Design review of an antibody Fv against a Ligilactobacillus salivarius DUF1828 domain-containing protein

The binder covers a largely acidic face of this DUF1828 protein, where strands with exposed aromatic and valine side chains are bordered by aspartate-bearing loops and a helix. Structures and binding changes alike are computed predictions, not laboratory measurements.

Target: MDRPLQNINDIDESKIIEVYDNLLWYKLPLDNGWTSYTLRAVDCMHDNVEIYNKDNVYSDDGYTLGVNFSHIPSERYDELRPIVKWYGCKIEDDGEVVLNTNKMRFGNPLLNMTLALSTIENYFEFSGKKGDYPYK

Starting Fv: VH: EVQLQQSGPVLVKPGASVKISCKASGYNFTQYSMHWVRQSNGKSLEWIGRILIRYDITSYKHNFKDKASLTVDKSSSTAYMELHSLTSEDSAVYYCARRFFEYWGQGTTLTVSS VL: QAVVTQESALTTSPGETVTLTCRSSTGAVANRHYANWVQEKPDHLFTGLIAGTNSRLPGVPARFSGSLIGDKAALTITGAQTEDEAIYFCALNFRMIAVFGGGTKLTVL

Predicted complex (target, then binder):
């Protein structure tokens, strides 16, 4: 960034291009009390990331660990718990990844969840095998 | 050893409410969500809902959202389902089950008799 | 409003391979629906067999396996045994809810 940082009070709001649509593709209220958020970000299976919200809780419904990485035993989840905590997320023993906005300091919950889920995917895709990375 | 121990059978009249308990042991209660499921005579299983225990937050099948209320007491590792405005169609055996349906309670028979 | 459909009954013999299927009214069953398979034995004894479509739960015999076959989830019993006579339910995940199929009664003669 070649320009000084500006505080938010100096921004001409009429010139803001809303970037919310760049992360969020659409949302869908569900008849079970949750709202699903389908994001433009994709996971390692090339599916759009889907996150669910009810009240202060955001959840992936266990999709990343319970489906995409179901072969990873839950004993290994502790390897990631400190890292995903930086994004305000917890990994439950049943593989559900949850963000509670009552515990967040900063940030967009959907973005922080996406970062946590991507971190989990990258870690388990490439961990445990030295020299397994396909490119140098 | 994981165990889910439910409260005993209940006989009530139409219009009543009941609260069924499910006491968990042998694992970290808050780190697994809990399902509630019912089985009517000669019928398949019907999923009622799930509670994310650490967060005390629920998902219900649409037709149960006004029938059932799921809660927990973390200090006693006990999950509860309260059933409201009971009719004879609610007579069934009710089960708690852990996240992957790997462990089930013994069932609680509910009889709603006019 | 998803409806999950299973065969109502199947018959096999000891040592045979049998496959039970689980279909969704919403379309093809994919990994995101992550099928769970549950066995009910007499006296309402429920035991989980498979989670996450293909992950065998602890203590479940190796003859049980889960997969996707075509548009359906499948439970395969390779070398069925007489104690495998039971009712088998599948459950599919649909955006924070689960839906059970009607169950398959497996008879082993």

Numbering runs sequentially along each chain rather than by an antibody scheme. Binder residues are marked heavy or light, and all others belong to the target. The starting Fv is the first lead.

Design 1. Heavy Gln31 to Glu with heavy Leu52 to Met gives a better predicted binder and becomes the current lead. Where the leucine touches only Glu96, the longer, flexible methionine also reaches Trp34 and Val98, plausibly filling a hydrophobic patch. Heavy Glu31 keeps hydrogen bonds to the backbone of Asp93 and Asp94 despite the negative charge nearby. Neither swap can be credited alone.

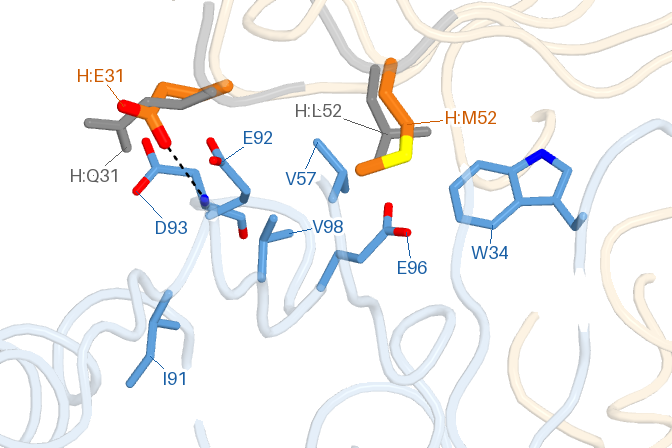
Heavy Gln31 to Glu and heavy Leu52 to Met, old side chains gray and new ones orange, with target residues including Trp34, Asp93, Glu96 and Val98 in blue. The close-ups each come from a single predicted structure, whose polar contacts are dashed; the discussion ignores those that don't recur across predictions.

Design 2. With heavy Glu31 to Asn and heavy Ile57 to Trp, predicted binding is severely impaired. The complex cannot be placed reliably, so no new contacts explain the loss. In the lead, heavy Ile57 lies against Trp34, Lys54 and Val57, where a tryptophan may be too bulky.

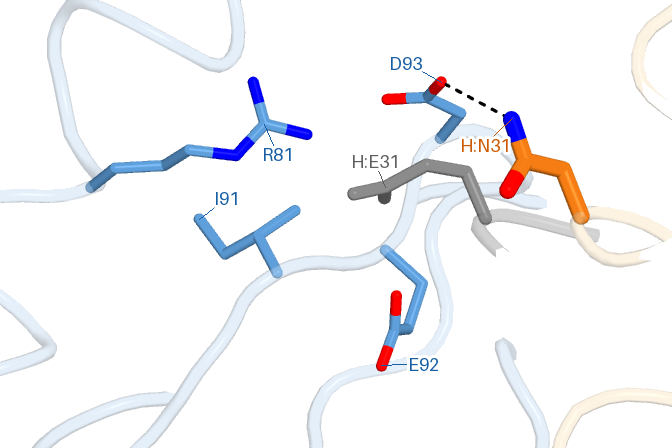
Heavy Glu31 to Asn, shown with target Arg81, Glu92 and Asp93.

Design 3. Heavy Thr30 to His with heavy Ser33 to Tyr is classed as reducing predicted affinity. Heavy position 30 only grazes Glu92 either way, and heavy Tyr33 keeps the backbone hydrogen bond to Asp94. However, heavy Arg50 and heavy Met52 both lose Glu96, suggesting that the large ring disturbs its neighbours.

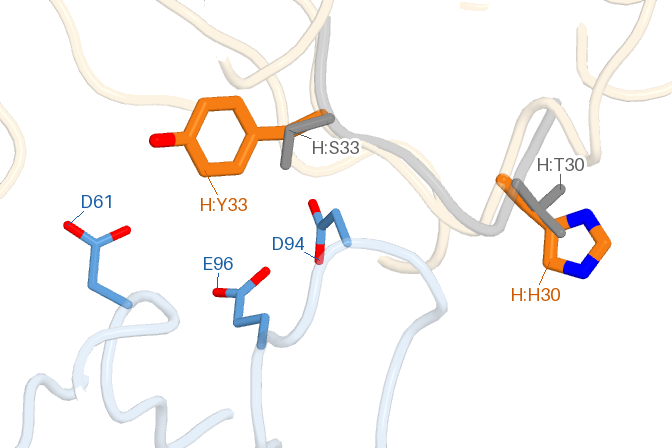
Heavy Ser33 to Tyr and heavy Thr30 to His, with target Asp61, Asp94 and Glu96.

Design 4. Relative to the current lead, heavy Tyr55 to Leu with light Arg95 to Ser is predicted to bind about the same, and the lead stays. The leucine still covers Val57 and Val98 but cannot hydrogen-bond to Glu92. The serine retains contact with Leu30, Tyr52 and Asn32 while giving up the Glu50 salt bridge. Both lost polar links appear dispensable, unless the swaps offset each other.

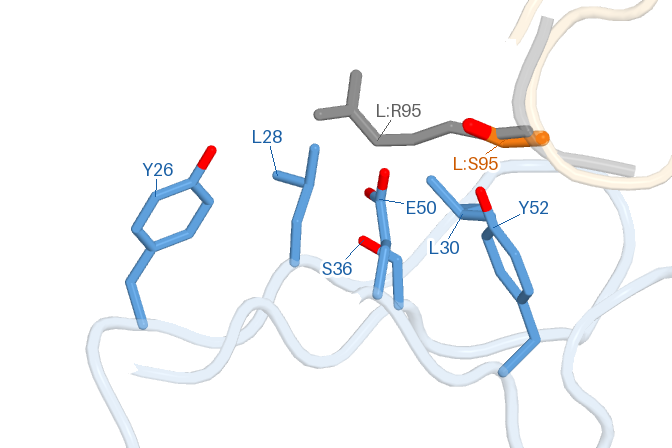
Light Arg95 to Ser, with target Leu30, Glu50 and Tyr52.

Design 5. If light Tyr34 goes to His and light Gly52 to Ser, the current lead is expected to remain the better binder. The shorter histidine rests on Tyr63 and Val67 but lacks the tyrosine's hydrogen bond to Asp61. The serine adds a bond to the Gly66 backbone, which glycine hardly reaches. Losing Asp61 may outweigh that gain.

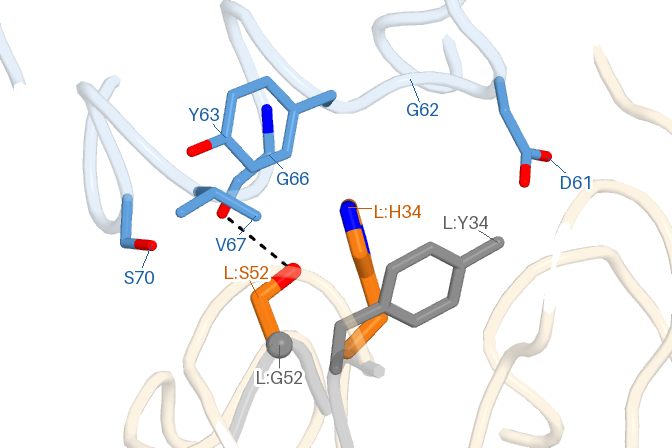
Light Tyr34 to His and light Gly52 to Ser, with target Asp61, Gly66 and Val67.

Design 6. Heavy Glu31 to Lys comes with heavy Tyr32 to Phe, and predicted affinity worsens sharply. Lysine might seem suited to an acidic loop, yet it loses the hydrogen bonds to Asp93 and Asp94. The phenylalanine makes no lasting contact where tyrosine touches both aspartates, and heavy Ser33 also releases Asp94. Backbone fit may matter more here than opposite charge.

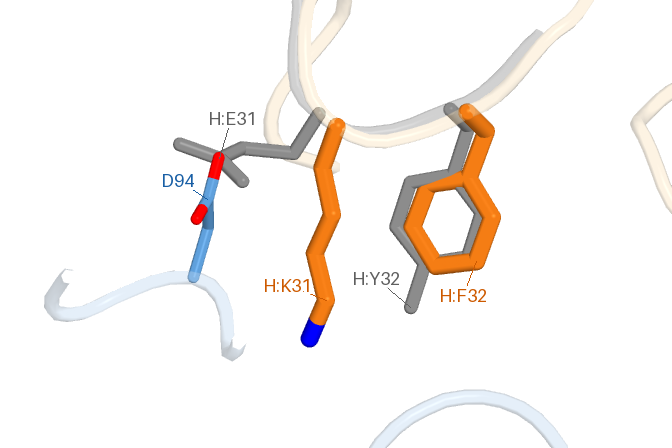
Heavy Glu31 to Lys and heavy Tyr32 to Phe, with target Asp94 and the old binder laid onto the new pose.

Design 7. Heavy Arg54 to Lys with light Ile97 to Pro gives a far worse predicted binder. In the lead, the arginine meets Lys90 and pairs with Glu92, while the isoleucine touches Asn32. No dependable arrangement emerges for the variant, so the cause is unresolved, though proline could distort the third light-chain loop.

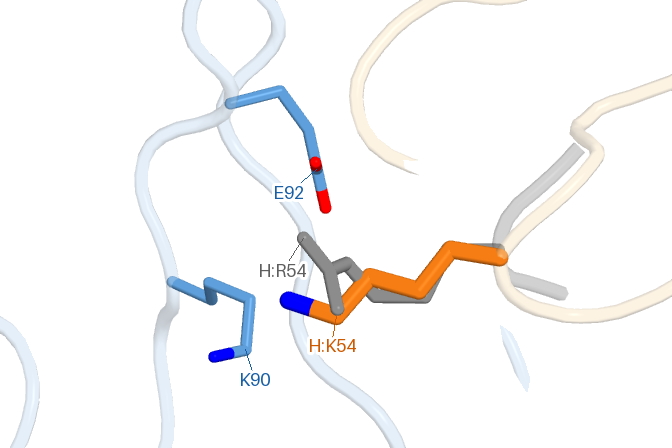
Heavy Arg54 to Lys, laid onto the earlier design's pose, with target Lys90 and Glu92.

Design 8. With heavy Tyr55 to Asp and light Asn31 to Lys, predicted binding improves, and both swaps enter the lead. The aspartate keeps Val57, leaves Val98 and trades a hydrogen bond with Glu92 for one with Asn100. The lysine shifts its contact from Tyr63 to Val67 and brings positive charge toward an acidic target. Elsewhere, heavy Glu31 gains a salt bridge to Arg81, while heavy Arg54 loses its bridge to Glu92, which therefore seems inessential.

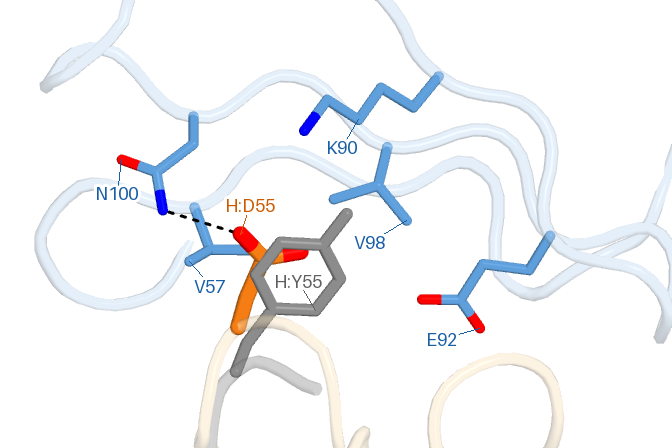
Heavy Tyr55 to Asp, with target Val57, Glu92, Val98 and Asn100.

Design 9. Heavy Phe100 to Arg with light Ile97 to Thr is classed as enhancing predicted affinity and becomes the current lead. The phenylalanine sits against charged Asp94, whereas the arginine hydrogen-bonds to the Gly66 backbone. The threonine turns a simple contact with Asn32 into a hydrogen bond. Both put polar groups against polar surface, and either could account for the gain.

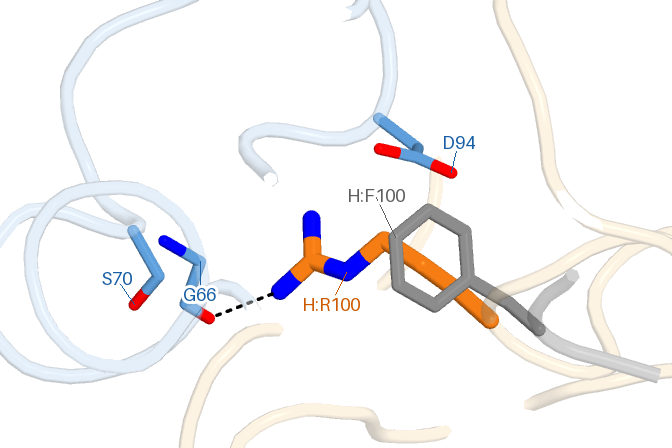
Heavy Phe100 to Arg, with target Gly66, Ser70 and Asp94.

Design 10. Relative to the current lead, heavy Thr58 to Lys with light Asn93 to Lys is predicted to bind far worse. Heavy Lys58 keeps only its backbone bond to Lys54, losing the threonine's other bonds to Lys54 and Trp34. Light Lys93 replaces a hydrogen bond to Asp61 with a salt bridge and further contact, but heavy Arg50 loses its own bridge there, perhaps through competition. Heavy Glu31 and heavy Ser33 also lose their bonds to Asp94.

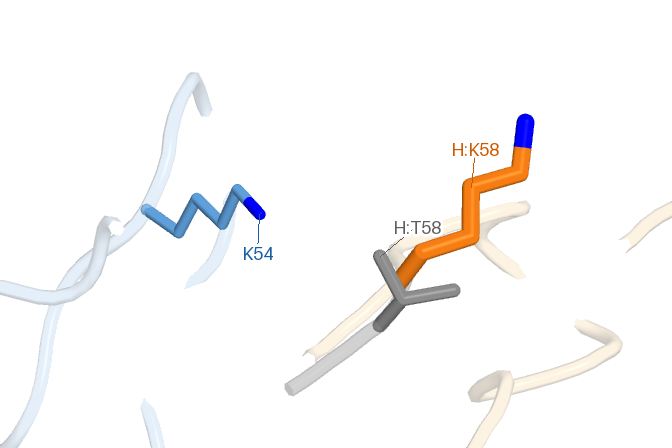
Heavy Thr58 to Lys, shown with target Lys54.

Design 11. If heavy Ser33 goes to Tyr and heavy Arg99 to Lys, the current lead is expected to stay much the better binder. The arginine spans Asp61 and Glu96, whereas lysine pairs with Glu92 and Asp94, and the tyrosine loses the backbone bond to Asp94. The drop exceeds that of design 3, hinting that arginine's broad charged group matters, although the lead and partner swap differ.

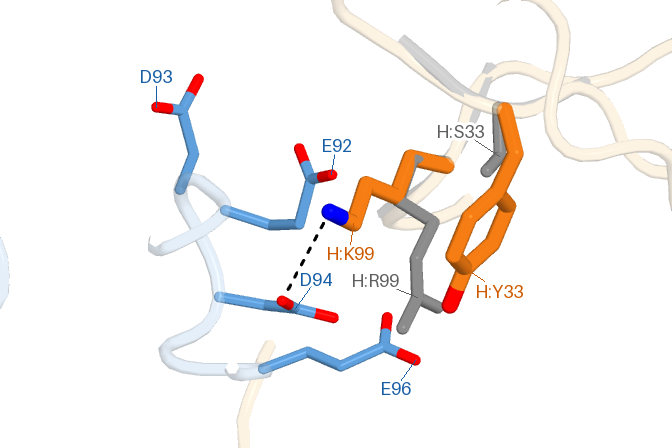
Heavy Arg99 to Lys and heavy Ser33 to Tyr, with target Glu92, Asp94 and Glu96 and the old binder laid onto the new pose.

Design 12. Heavy Glu31 to Trp comes with light Ser55 to Tyr, and computed affinity falls steeply. The tryptophan merely brushes Glu92 and Asp93, giving up the backbone pairing, while heavy Tyr32 and heavy Ser33 lose Asp94. The light-chain tyrosine lacks even the serine's faint contact with Ser70. Neither ring appears to find a pocket.

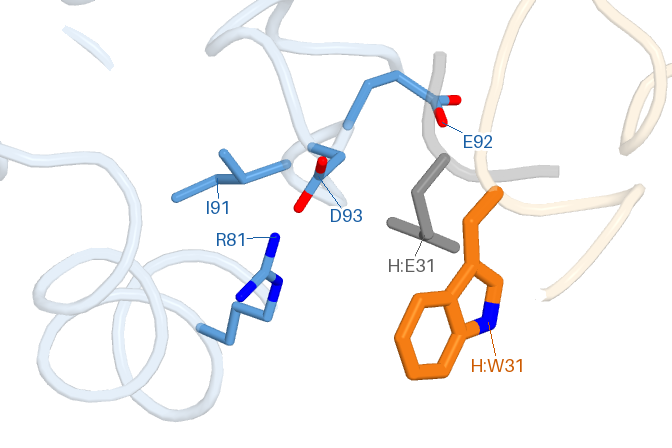
Heavy Glu31 to Trp, with target Arg81, Glu92 and Asp93.

Design 13. Heavy Glu31 to Asn with heavy Ser33 to Asn gives a worse predicted binder. Heavy Asn31 hydrogen-bonds to Asp93 and heavy Asn33 to Glu96, but both positions lose their backbone bonds to Asp94, and heavy Tyr32 leaves it too. The new bonds apparently do not replace that hold.

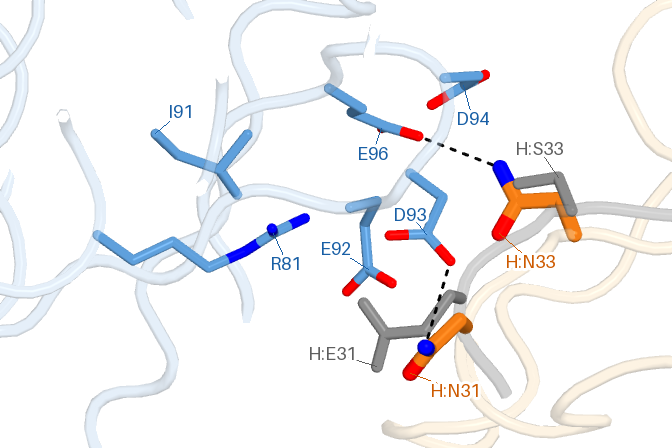
Heavy Glu31 to Asn and heavy Ser33 to Asn, with target Asp93, Asp94 and Glu96.

Design 14. With heavy Ser59 to Gln and heavy Arg100 to Lys, predicted binding is essentially unchanged, and the lead stays. Glutamine settles against Trp34, which serine scarcely reaches, and heavy Tyr60 gains a backbone bond to Asn32. The lysine loses the bond to Gly66, so gains and losses may cancel.

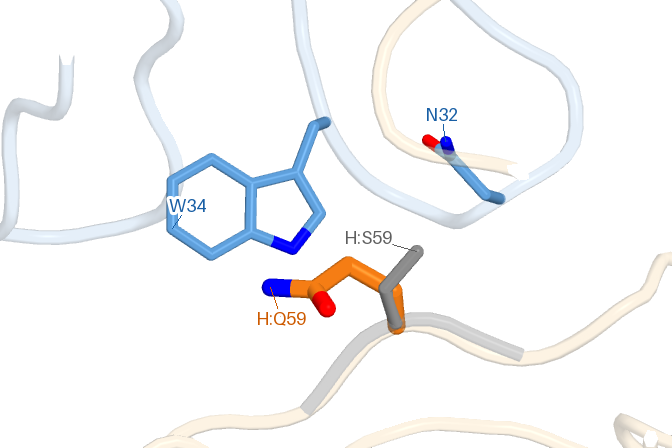
Heavy Ser59 to Gln, with target Asn32 and Trp34.

Design 15. Light Lys31 to Tyr with light Arg32 to Leu is classed as reducing predicted affinity. In the current lead, the lysine lies along Tyr63 and Val67 and hydrogen-bonds to Asn68 and Tyr135, while the arginine pairs with Glu50. The tyrosine offers only a backbone bond to Tyr63, and the leucine makes little contact. Long, basic side chains seem to suit this edge better.

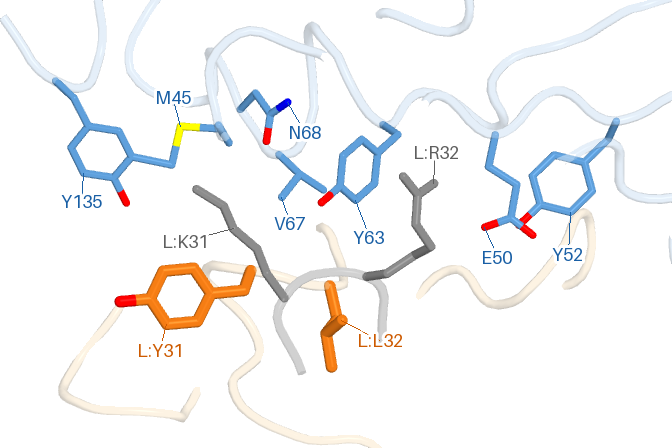
Light Lys31 to Tyr and light Arg32 to Leu, with target Glu50, Tyr63, Asn68 and Tyr135.

Design 9 is the best overall, with a confidently modelled interface and far better predicted binding than the start. It carries heavy Gln31 to Glu, heavy Leu52 to Met, heavy Tyr55 to Asp, heavy Phe100 to Arg, light Asn31 to Lys and light Ile97 to Thr.

Final Fv: VH: EVQLQQSGPVLVKPGASVKISCKASGYNFTEYSMHWVRQSNGKSLEWIGRIMIRDDITSYKHNFKDKASLTVDKSSSTAYMELHSLTSEDSAVYYCARRRFEYWGQGTTLTVSS VL: QAVVTQESALTTSPGETVTLTCRSSTGAVAKRHYANWVQEKPDHLFTGLIAGTNSRLPGVPARFSGSLIGDKAALTITGAQTEDEAIYFCALNFRMTAVFGGGTKLTVL

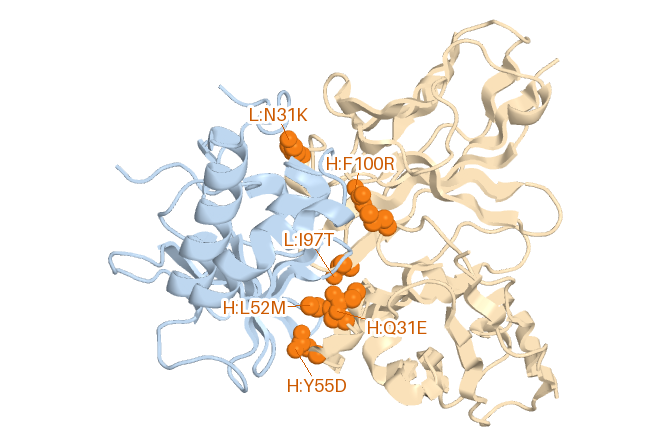
The whole final complex, target pale blue and binder pale orange, with side chains that differ from the start as orange spheres.

Because every swap has a partner, preferences at single positions remain inferences. The predictions favor a backbone hold on Asp93 and Asp94 from heavy Glu31 and a small heavy Ser33, with heavy Tyr32 between them. They favor arginines at heavy 50 and heavy 99 spanning Asp61 and Glu96, and neutral hydrogen bond donors, light Tyr34 and light Asn93, at Asp61. Around this core, they favor aliphatic heavy Met52 and heavy Ile57 on the patch of Trp34, Val57 and Val98, basic light Lys31 and light Arg32 near Tyr63 and Glu50, and polar heavy Asp55, heavy Arg100 and light Thr97.

Heavy positions 55, 59 and 100 and light position 95 look the most tolerant of change. The predictions disfavor bulky replacements at heavy 31, 33 or 57, proline at light 97, another positive charge crowding Asp61, and swaps that gain a new contact at the cost of the backbone bonds to Asp94.